A nanobody against the Tdi1 immunity protein of Mesorhizobium

A tryptophan sits in a helix at this site on the target, a T6SS immunity protein (Tdi1 domain-containing) from Mesorhizobium. Around it lie several aspartates and a mostly nonpolar loop. The binder is a 113-residue nanobody. Every structure and outcome here comes from a prediction model, and none has been measured in the lab.

Target sequence: MLQIAMPCEEIDCSGLFDAWVWRIPATHSPLMIGHFGDTVFGAPDGSHWLLSILDGDYQLIARSPADFNLLNKNPQNMDDWFCWNWAAMAFENGIVPKEGQCLGWKIAPALGGRIGIEEIMIYPRRAYLSIQGQLLRQVNQA

Starting nanobody: QVQLQESGGGLVQAGGSLRLSCAASGNTFSLRIMGWYRQAPGKEREFVAAIRIDGNAYYADSVKGRFTISRDNAKNTVYLQMNSLKPEDTAVYYCASARYPYWGQGTQVTVSS

Folding the sequences together gives this model.
Amino acid sequence: MLQIAMPCEEIDCSGLFDAWVWRIPATHSPLMIGHFGDTVFGAPDGSHWLLSILDGDYQLIARSPADFNLLNKNPQNMDDWFCWNWAAMAFENGIVPKEGQCLGWKIAPALGGRIGIEEIMIYPRRAYLSIQGQLLRQVNQA
Amino acid sequence: QVQLQESGGGLVQAGGSLRLSCAASGNTFSLRIMGWYRQAPGKEREFVAAIRIDGNAYYADSVKGRFTISRDNAKNTVYLQMNSLKPEDTAVYYCASARYPYWGQGTQVTVSS
Repeated sequence: MLQIAMPCEEIDCSGLFDAWVWRIPATHSPLMIGHFGDTVFGAPDGSHWLLSILDGDYQLIARSPADFNLLNKNPQNMDDWFCWNWAAMAFENGIVPKEGQCLGWKIAPALGGRIGIEEIMIYPRRAYLSIQGQLLRQVNQA
Repeated sequence: QVQLQESGGGLVQAGGSLRLSCAASGNTFSLRIMGWYRQAPGKEREFVAAIRIDGNAYYADSVKGRFTISRDNAKNTVYLQMNSLKPEDTAVYYCASARYPYWGQGTQVTVSS
């Protein structure tokens, strides 16, 4: 059974979010990462935050670890947080990333890219997150 | 789960205007980037316009200056104001969410010369 998201302790996340420092506070730590790179971070106060690779937003999703544990038991939240509906469709079409890889878009929909299964590609994870972080900084600051 | 319902299509003469609506329901996170796509008979579905939850909008070159996308976040509704319509704009128009891979039923726009 494919996981909706992977614990960051099971992958090497060092340096993975270097292009996202304009968005993510330095004291926040990545906890879970989806197949498109969407990542739940933990803050020192126990709050949980979601980085969206698609649109560059960074949103509070839970105020405490207890709240997060309740919310992540709802499959719809997990699906929405980690773009699982697209990932599942990609997997059904044989688009399956290997270790060190992720799913990504040819052209970000936030920049007018087409939406469709034919627009989803496999990328080296570190390269994709770096490029998206640089690109979305400009979009979110313009 | 996201549900999308398009409306506002119809028959209009070239040079005319139409306003499309997309009533959306679902998790607010899934509705943060919404867009309009269109598909003419025998052609691929193509991008028309997209709008972020903060109102920032993007357009295909073929519609820029003629179409305006907007959204009412209180109503979870996205609009496409289409002015100066051309026969080339004839298509079924679809509302879409960037985070959800399913399309609505679409609404037919037919522009006669």

Residues are numbered sequentially along each chain, not by an antibody scheme. The tryptophan is the target's W86. In the starting model, the nanobody's CDR3 lies against it, with R99 reaching to the target's D38. CDR1 meets the target's D55, D57 and D80, while CDR2 and the framework cover the target loop from P109 to I115. Each design adds substitutions to the incumbent, the best nanobody so far, and is judged against it.

The first design, I33V in CDR1 with Y100V in CDR3, is predicted to be harmful. The binder's I33 rests on the target's L54, D55 and A110, while Y100 only grazes N85 and W86. A shorter side chain at 33 may fit less snugly, but the variant cannot be placed reliably enough to tell. The start remains the incumbent.

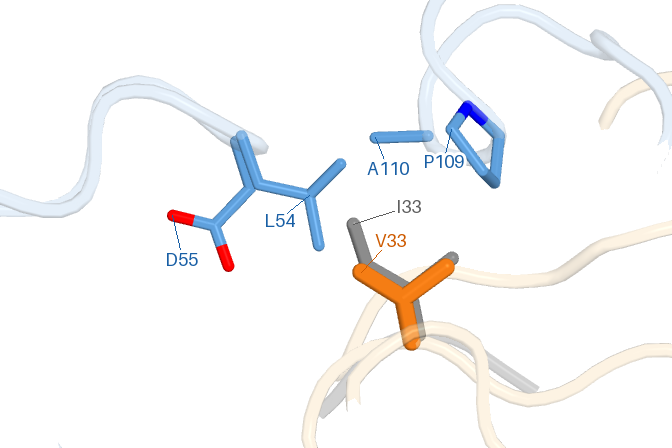
I33V beside target L54, D55, P109 and A110, with the old side chain gray, the new one orange and the target's residues blue. The close-ups each come from a single predicted structure, whose polar contacts are dashed; a bond that most other predictions lack is treated as absent in the text.

Y58N in CDR2 with Y100S is predicted to be helpful. The binder's Y58 lies against the target's A110 and L111, whereas asparagine hydrogen-bonds to the backbone of A110. Serine at 100 just brushes the target's W86. A small polar group plausibly suits that loop's backbone, though the credit cannot be divided. Both substitutions enter the incumbent.

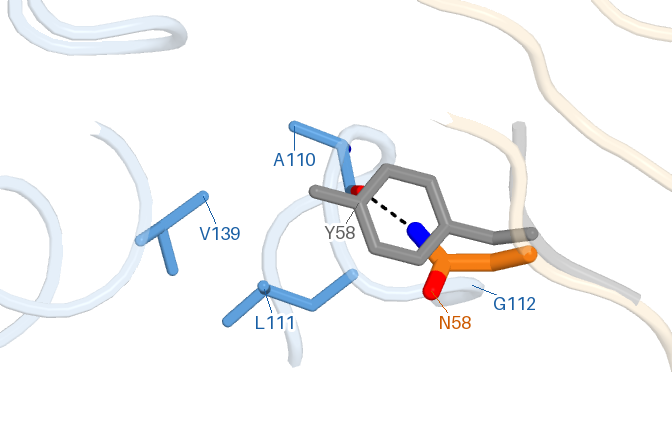
Y58N with target A110, L111, G112 and V139.

S100T with P101A, both in CDR3, is predicted to be harmful, and the incumbent stays. No dependable complex emerges. The binder's S100 has little contact to lose, but P101 sits on the target's N85, W86 and M89. Proline both supplies a nonpolar surface and restrains the backbone, so its loss is a reasonable suspect.

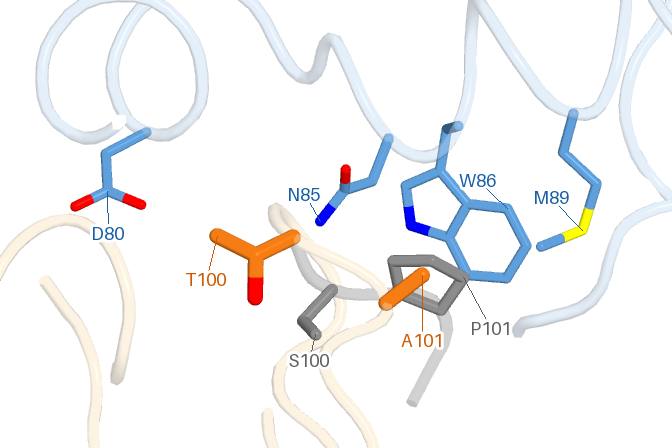
S100T and P101A near target D80, N85, W86 and M89.

The prediction is also harmful for S97R with A98K, so neither is kept. In the incumbent's CDR3, S97 skims the target's I115, and A98 touches P109 while its backbone hydrogen-bonds to W86. Long, charged side chains may be unwelcome in these largely nonpolar surroundings, although the variant's position is uncertain.

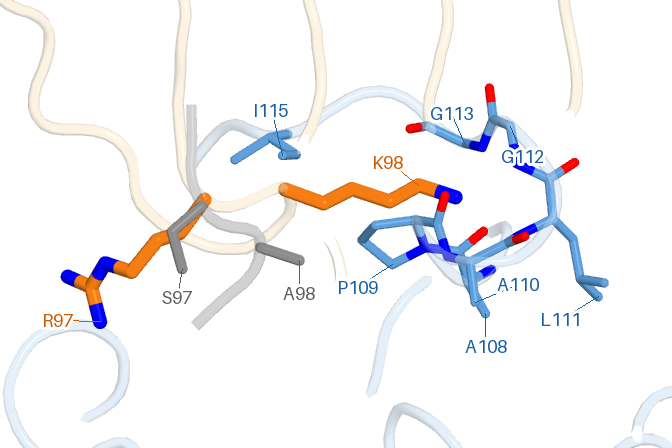
S97R and A98K laid onto the earlier design's pose, near target P109, A110, G113 and I115.

N58D with P101I is predicted to be very harmful and is dropped. The model finds no convincing arrangement. Aspartate cannot donate the side-chain hydrogen bond that the binder's N58 could offer the target's A110 backbone. Isoleucine keeps position 101 nonpolar but gives up proline's ring. Either change could be responsible.

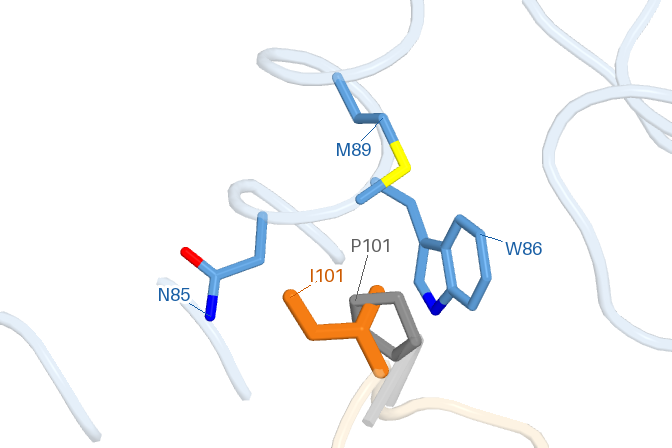
P101I against target N85, W86 and M89.

Pairing F29Y in CDR1 with P101G is predicted to be harmful, leaving the incumbent in place. The binder's F29 nestles against the target's L50 and W81, where an added hydroxyl may be awkward. Glycine removes the side chain that covers the target's W86 and M89. With the docking unresolved, these remain guesses.

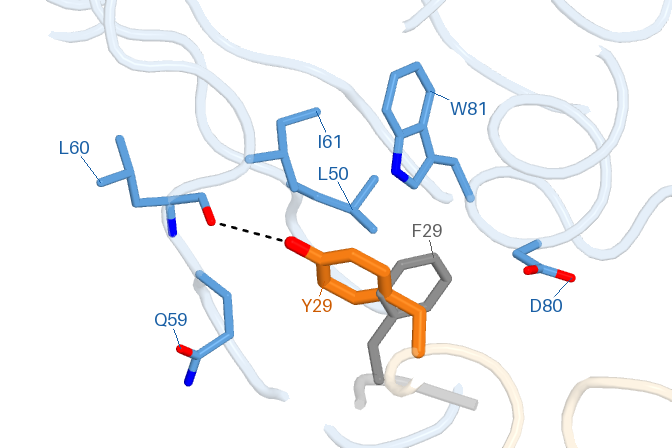
F29Y among target L50, Q59, I61, D80 and W81.

R52L and I53Y, neighbors in CDR2, are together predicted to be helpful. The binder's R52 by now only skirts the target's A110, V139 and N140, and leucine instead settles against D55. Tyrosine at 53 lightly meets the target's Q59, where isoleucine had no stable partner. Meanwhile, the binder's Y37 and Y102 ease off the target's R114 and N85. Shedding an underused arginine may help, but the contacts offer no clear explanation. This design becomes the incumbent.

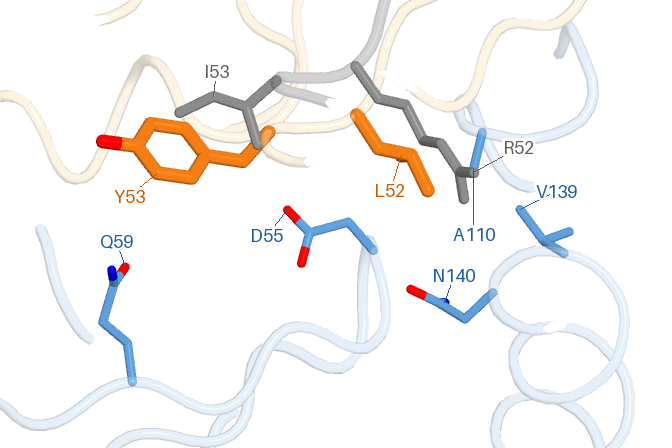
R52L and I53Y with target D55, Q59, A110, V139 and N140.

Combining F29Y with I33R is predicted to be strongly harmful. Tyrosine keeps most of the binder's contacts at 29 but loses the target's I61. Arginine at 33 forms a salt bridge with the target's D55, as does the binder's R99, yet it leaves L54 and P109. The binder's N58 also loses its hydrogen bond, and A98 parts from the target's P109 and I115. The new charge pairs seem a poor trade for that close fit, and the incumbent holds.

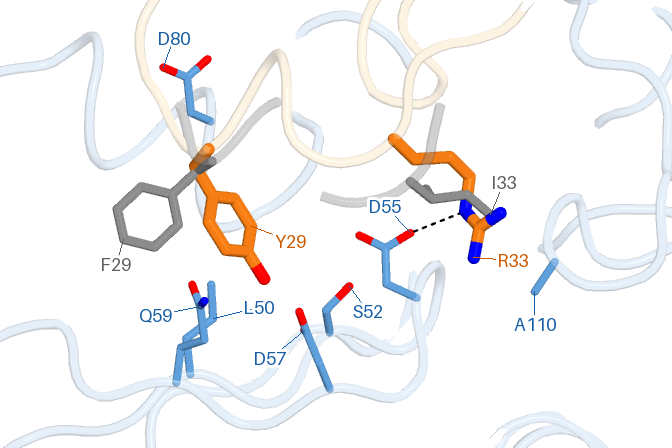
F29Y and I33R with target L50, D55, D57, Q59, D80 and A110.

R99E with P101M is predicted to be very harmful too, and is discarded without a credible pose. The binder's R99 makes a salt bridge to the target's D38, hydrogen-bonds to S52 and the backbone of D80 and W81, and lies along L54 and C83. Glutamate would put negative charge into this acidic pocket, while methionine again removes the proline.

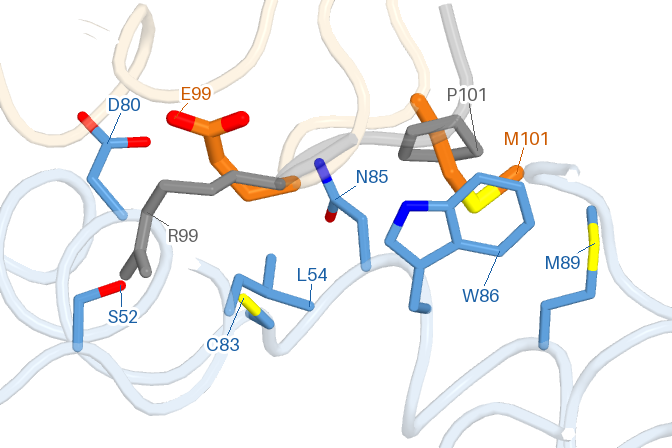
R99E and P101M near target S52, L54, D80, C83, W86 and M89.

For L52V with Y102F in CDR3, the predicted effect is harmful. Valine scarcely reaches the target's D55, which leucine leans on, and the binder's R32 loses its packing against D57. Phenylalanine sits more firmly on the target's N85 than tyrosine does, apparently without making up the difference. The incumbent is unchanged.

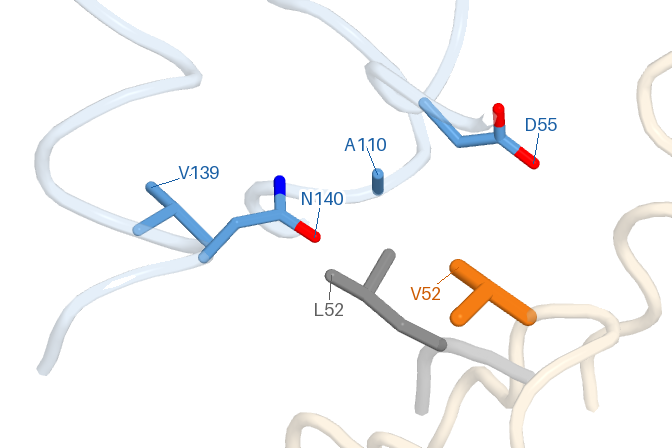
L52V beside target D55, A110, V139 and N140.

N56D in CDR2 with Y102H is predicted to be markedly harmful and is set aside. The binder's N56 grazes the target's V139 and N140, and Y102 grazes N85. Neither replacement holds a lasting contact, while the binder's F29, Y37 and L52 each gain some. These small shifts do not explain so large a decline.

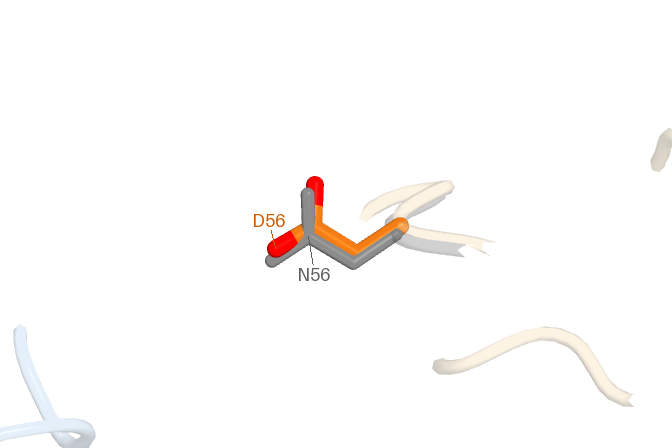
N56D with the old binder laid onto the new pose, and no target residue close enough to draw.

Next, I33V with A98W is predicted to be very harmful. Tryptophan retains alanine's contacts with the target's L54, W86, P109 and I115, and extends to W105, G113 and R114. Valine at 33 lets go of the target's L54 and A110, although the binder's L52 and N58 gain packing on that same A110 loop. The large ring may crowd the site, or valine may be too short. More contact evidently need not mean a better design, and the incumbent stands.

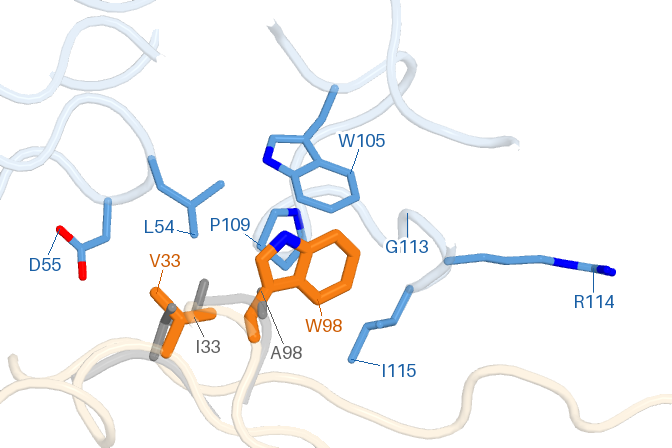
A98W and I33V with target L54, D55, W105, P109, R114 and I115.

R32M in CDR1 with Y102M is predicted to be severely harmful, so both are left behind. The binder's R32 forms a salt bridge with the target's D57 and lies against Q59, whereas Y102 is peripheral. Losing that positive charge is the likelier cause, though there is no trustworthy complex to inspect.

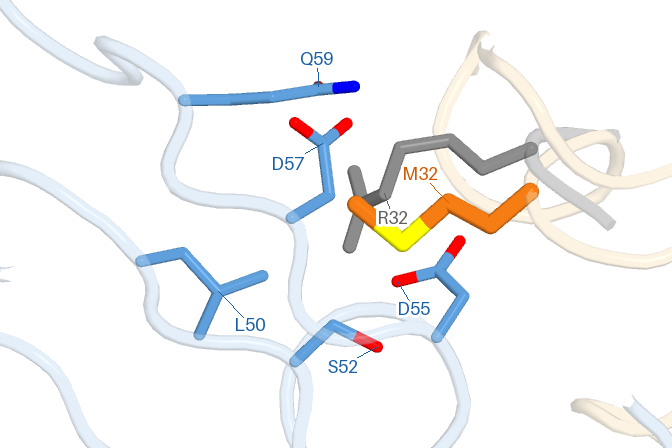
R32M near target S52, D55, D57 and Q59.

Together, I33R and N56D are predicted to be very harmful. The binder's R33 and R99 again pair with the target's D55, and packing from 33 onto L54 and P109 disappears. This time R99 also loses the target's D38, the binder's N58 loses its bond to A110, and D56 finds no partner. Arginine at 33 may disturb the neighboring interactions. The incumbent carries on.

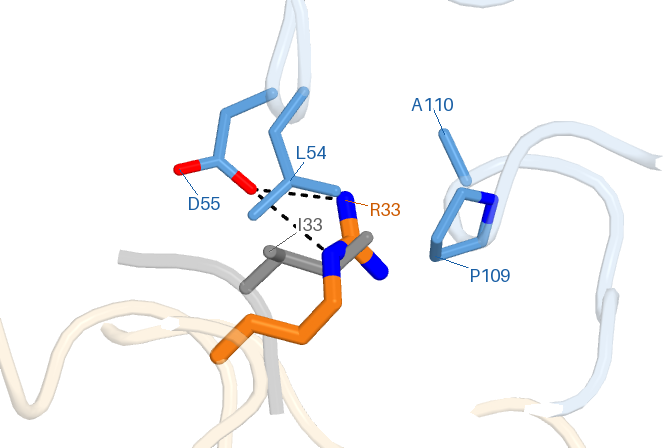
I33R with target L54, D55, P109 and A110.

R32K with Y102T is predicted to be harmful and is not adopted. Lysine preserves the salt bridge to the target's D57 but shifts its packing from D57 and Q59 to D55. Threonine loses touch with the target's N85, and the binder's R99 loses its bridge to D38. Charge alone may not replace arginine's broad, flat tip at 32.

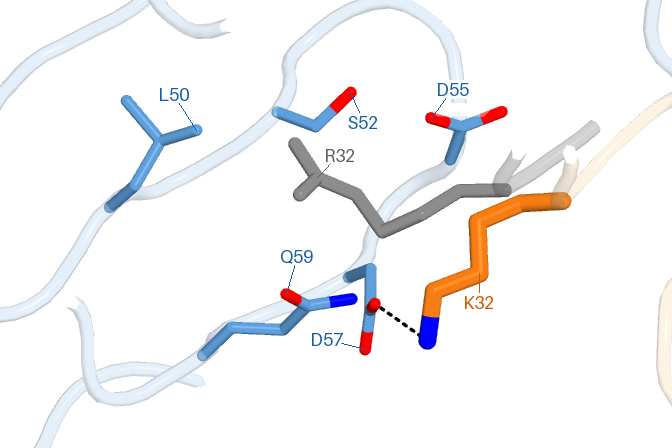
R32K beside target S52, D55, D57 and Q59.

With L52F and R99K, the predicted result is very harmful, and the incumbent remains. The model cannot settle on a binding mode. Lysine keeps the charge at 99 but probably cannot reproduce arginine's spread of hydrogen bonds. Phenylalanine may also be too bulky beside the target's D55.

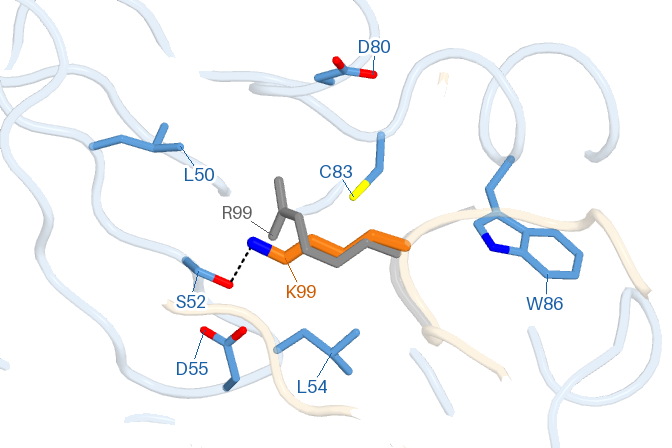
R99K among target S52, L54, D55, D80, C83 and W86.

F29W with N58I is predicted to be strongly harmful and goes no further. Tryptophan may overfill the space the binder's F29 occupies among the target's L50, I61, D80 and W81. Isoleucine's side chain cannot hydrogen-bond to the target's A110. The placement is too doubtful to separate these ideas.

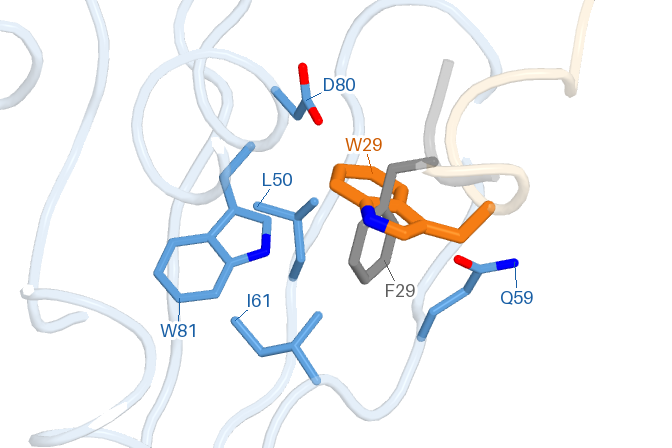
F29W with target L50, Q59, I61, D80 and W81.

I33L with A98Y is predicted to be very helpful. Leucine leaves the target's L54 but stays on D55, P109 and A110, and adds a hydrogen bond from its backbone to D55. Tyrosine keeps alanine's backbone bond to the target's W86 and meets the same L54, P109 and I115, presumably filling the space more fully without reaching as far as tryptophan. The binder's F29 gains the target's Q59, and Y37 hydrogen-bonds to the backbone of G113. The gain belongs to the pair, and both are kept.

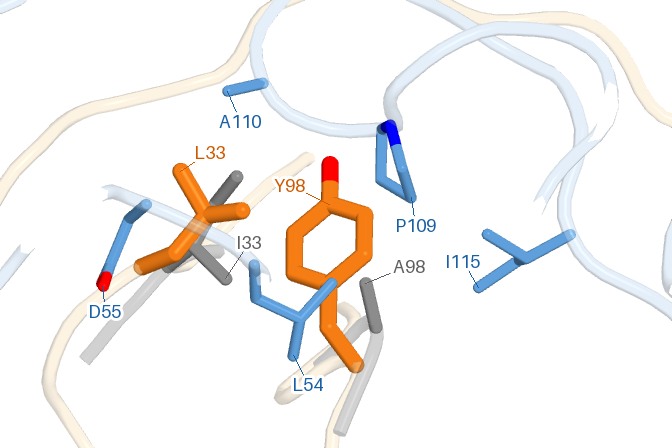
I33L and A98Y with target L54, D55, P109, A110 and I115.

That design is the best overall, carrying I33L, R52L, I53Y, Y58N, A98Y and Y100S. It is predicted to be far better than the start, with a confidently modelled interface.

Final nanobody: QVQLQESGGGLVQAGGSLRLSCAASGNTFSLRLMGWYRQAPGKEREFVAAILYDGNANYADSVKGRFTISRDNAKNTVYLQMNSLKPEDTAVYYCASYRSPYWGQGTQVTVSS

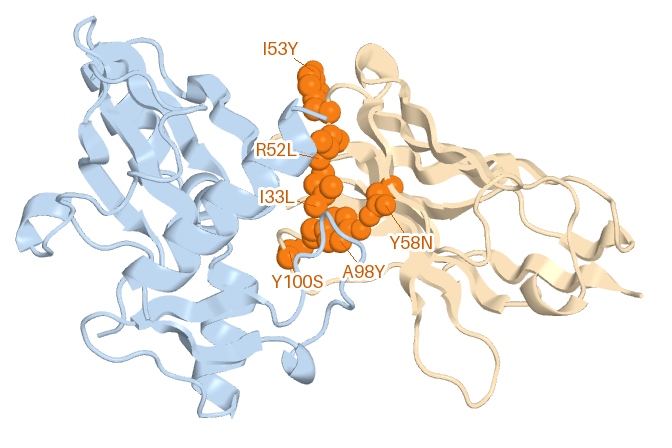
The final complex, with the target pale blue, the binder pale orange and side chains that differ from the start as orange spheres.

Because substitutions always come in pairs, the lessons for single positions are inferences. The predictions favor arginine at binder positions 99 and 32, facing the target's D38 and D57. They favor proline at 101 over the target's W86 and M89, and phenylalanine at 29 against L50 and W81. Along the target's P109 to I115 loop, they favor leucine at 33 together with tyrosine at 98, and asparagine at 58 to bond with the backbone. The binder's framework Y37, E44, F47 and W103 also hold this loop, but are never varied. Leucine at 52, tyrosine at 53 and serine at 100 come with improved designs, though their roles are less clear.

The predictions argue against replacing the binder's R32 or R99, even with lysine, and against removing P101 or enlarging F29. They also disfavor designs with valine or arginine at 33, lysine or tryptophan at 98, or aspartate at 56 or 58. On this target, they favor a close fit that preserves the existing polar contacts over an extra salt bridge or the largest possible ring.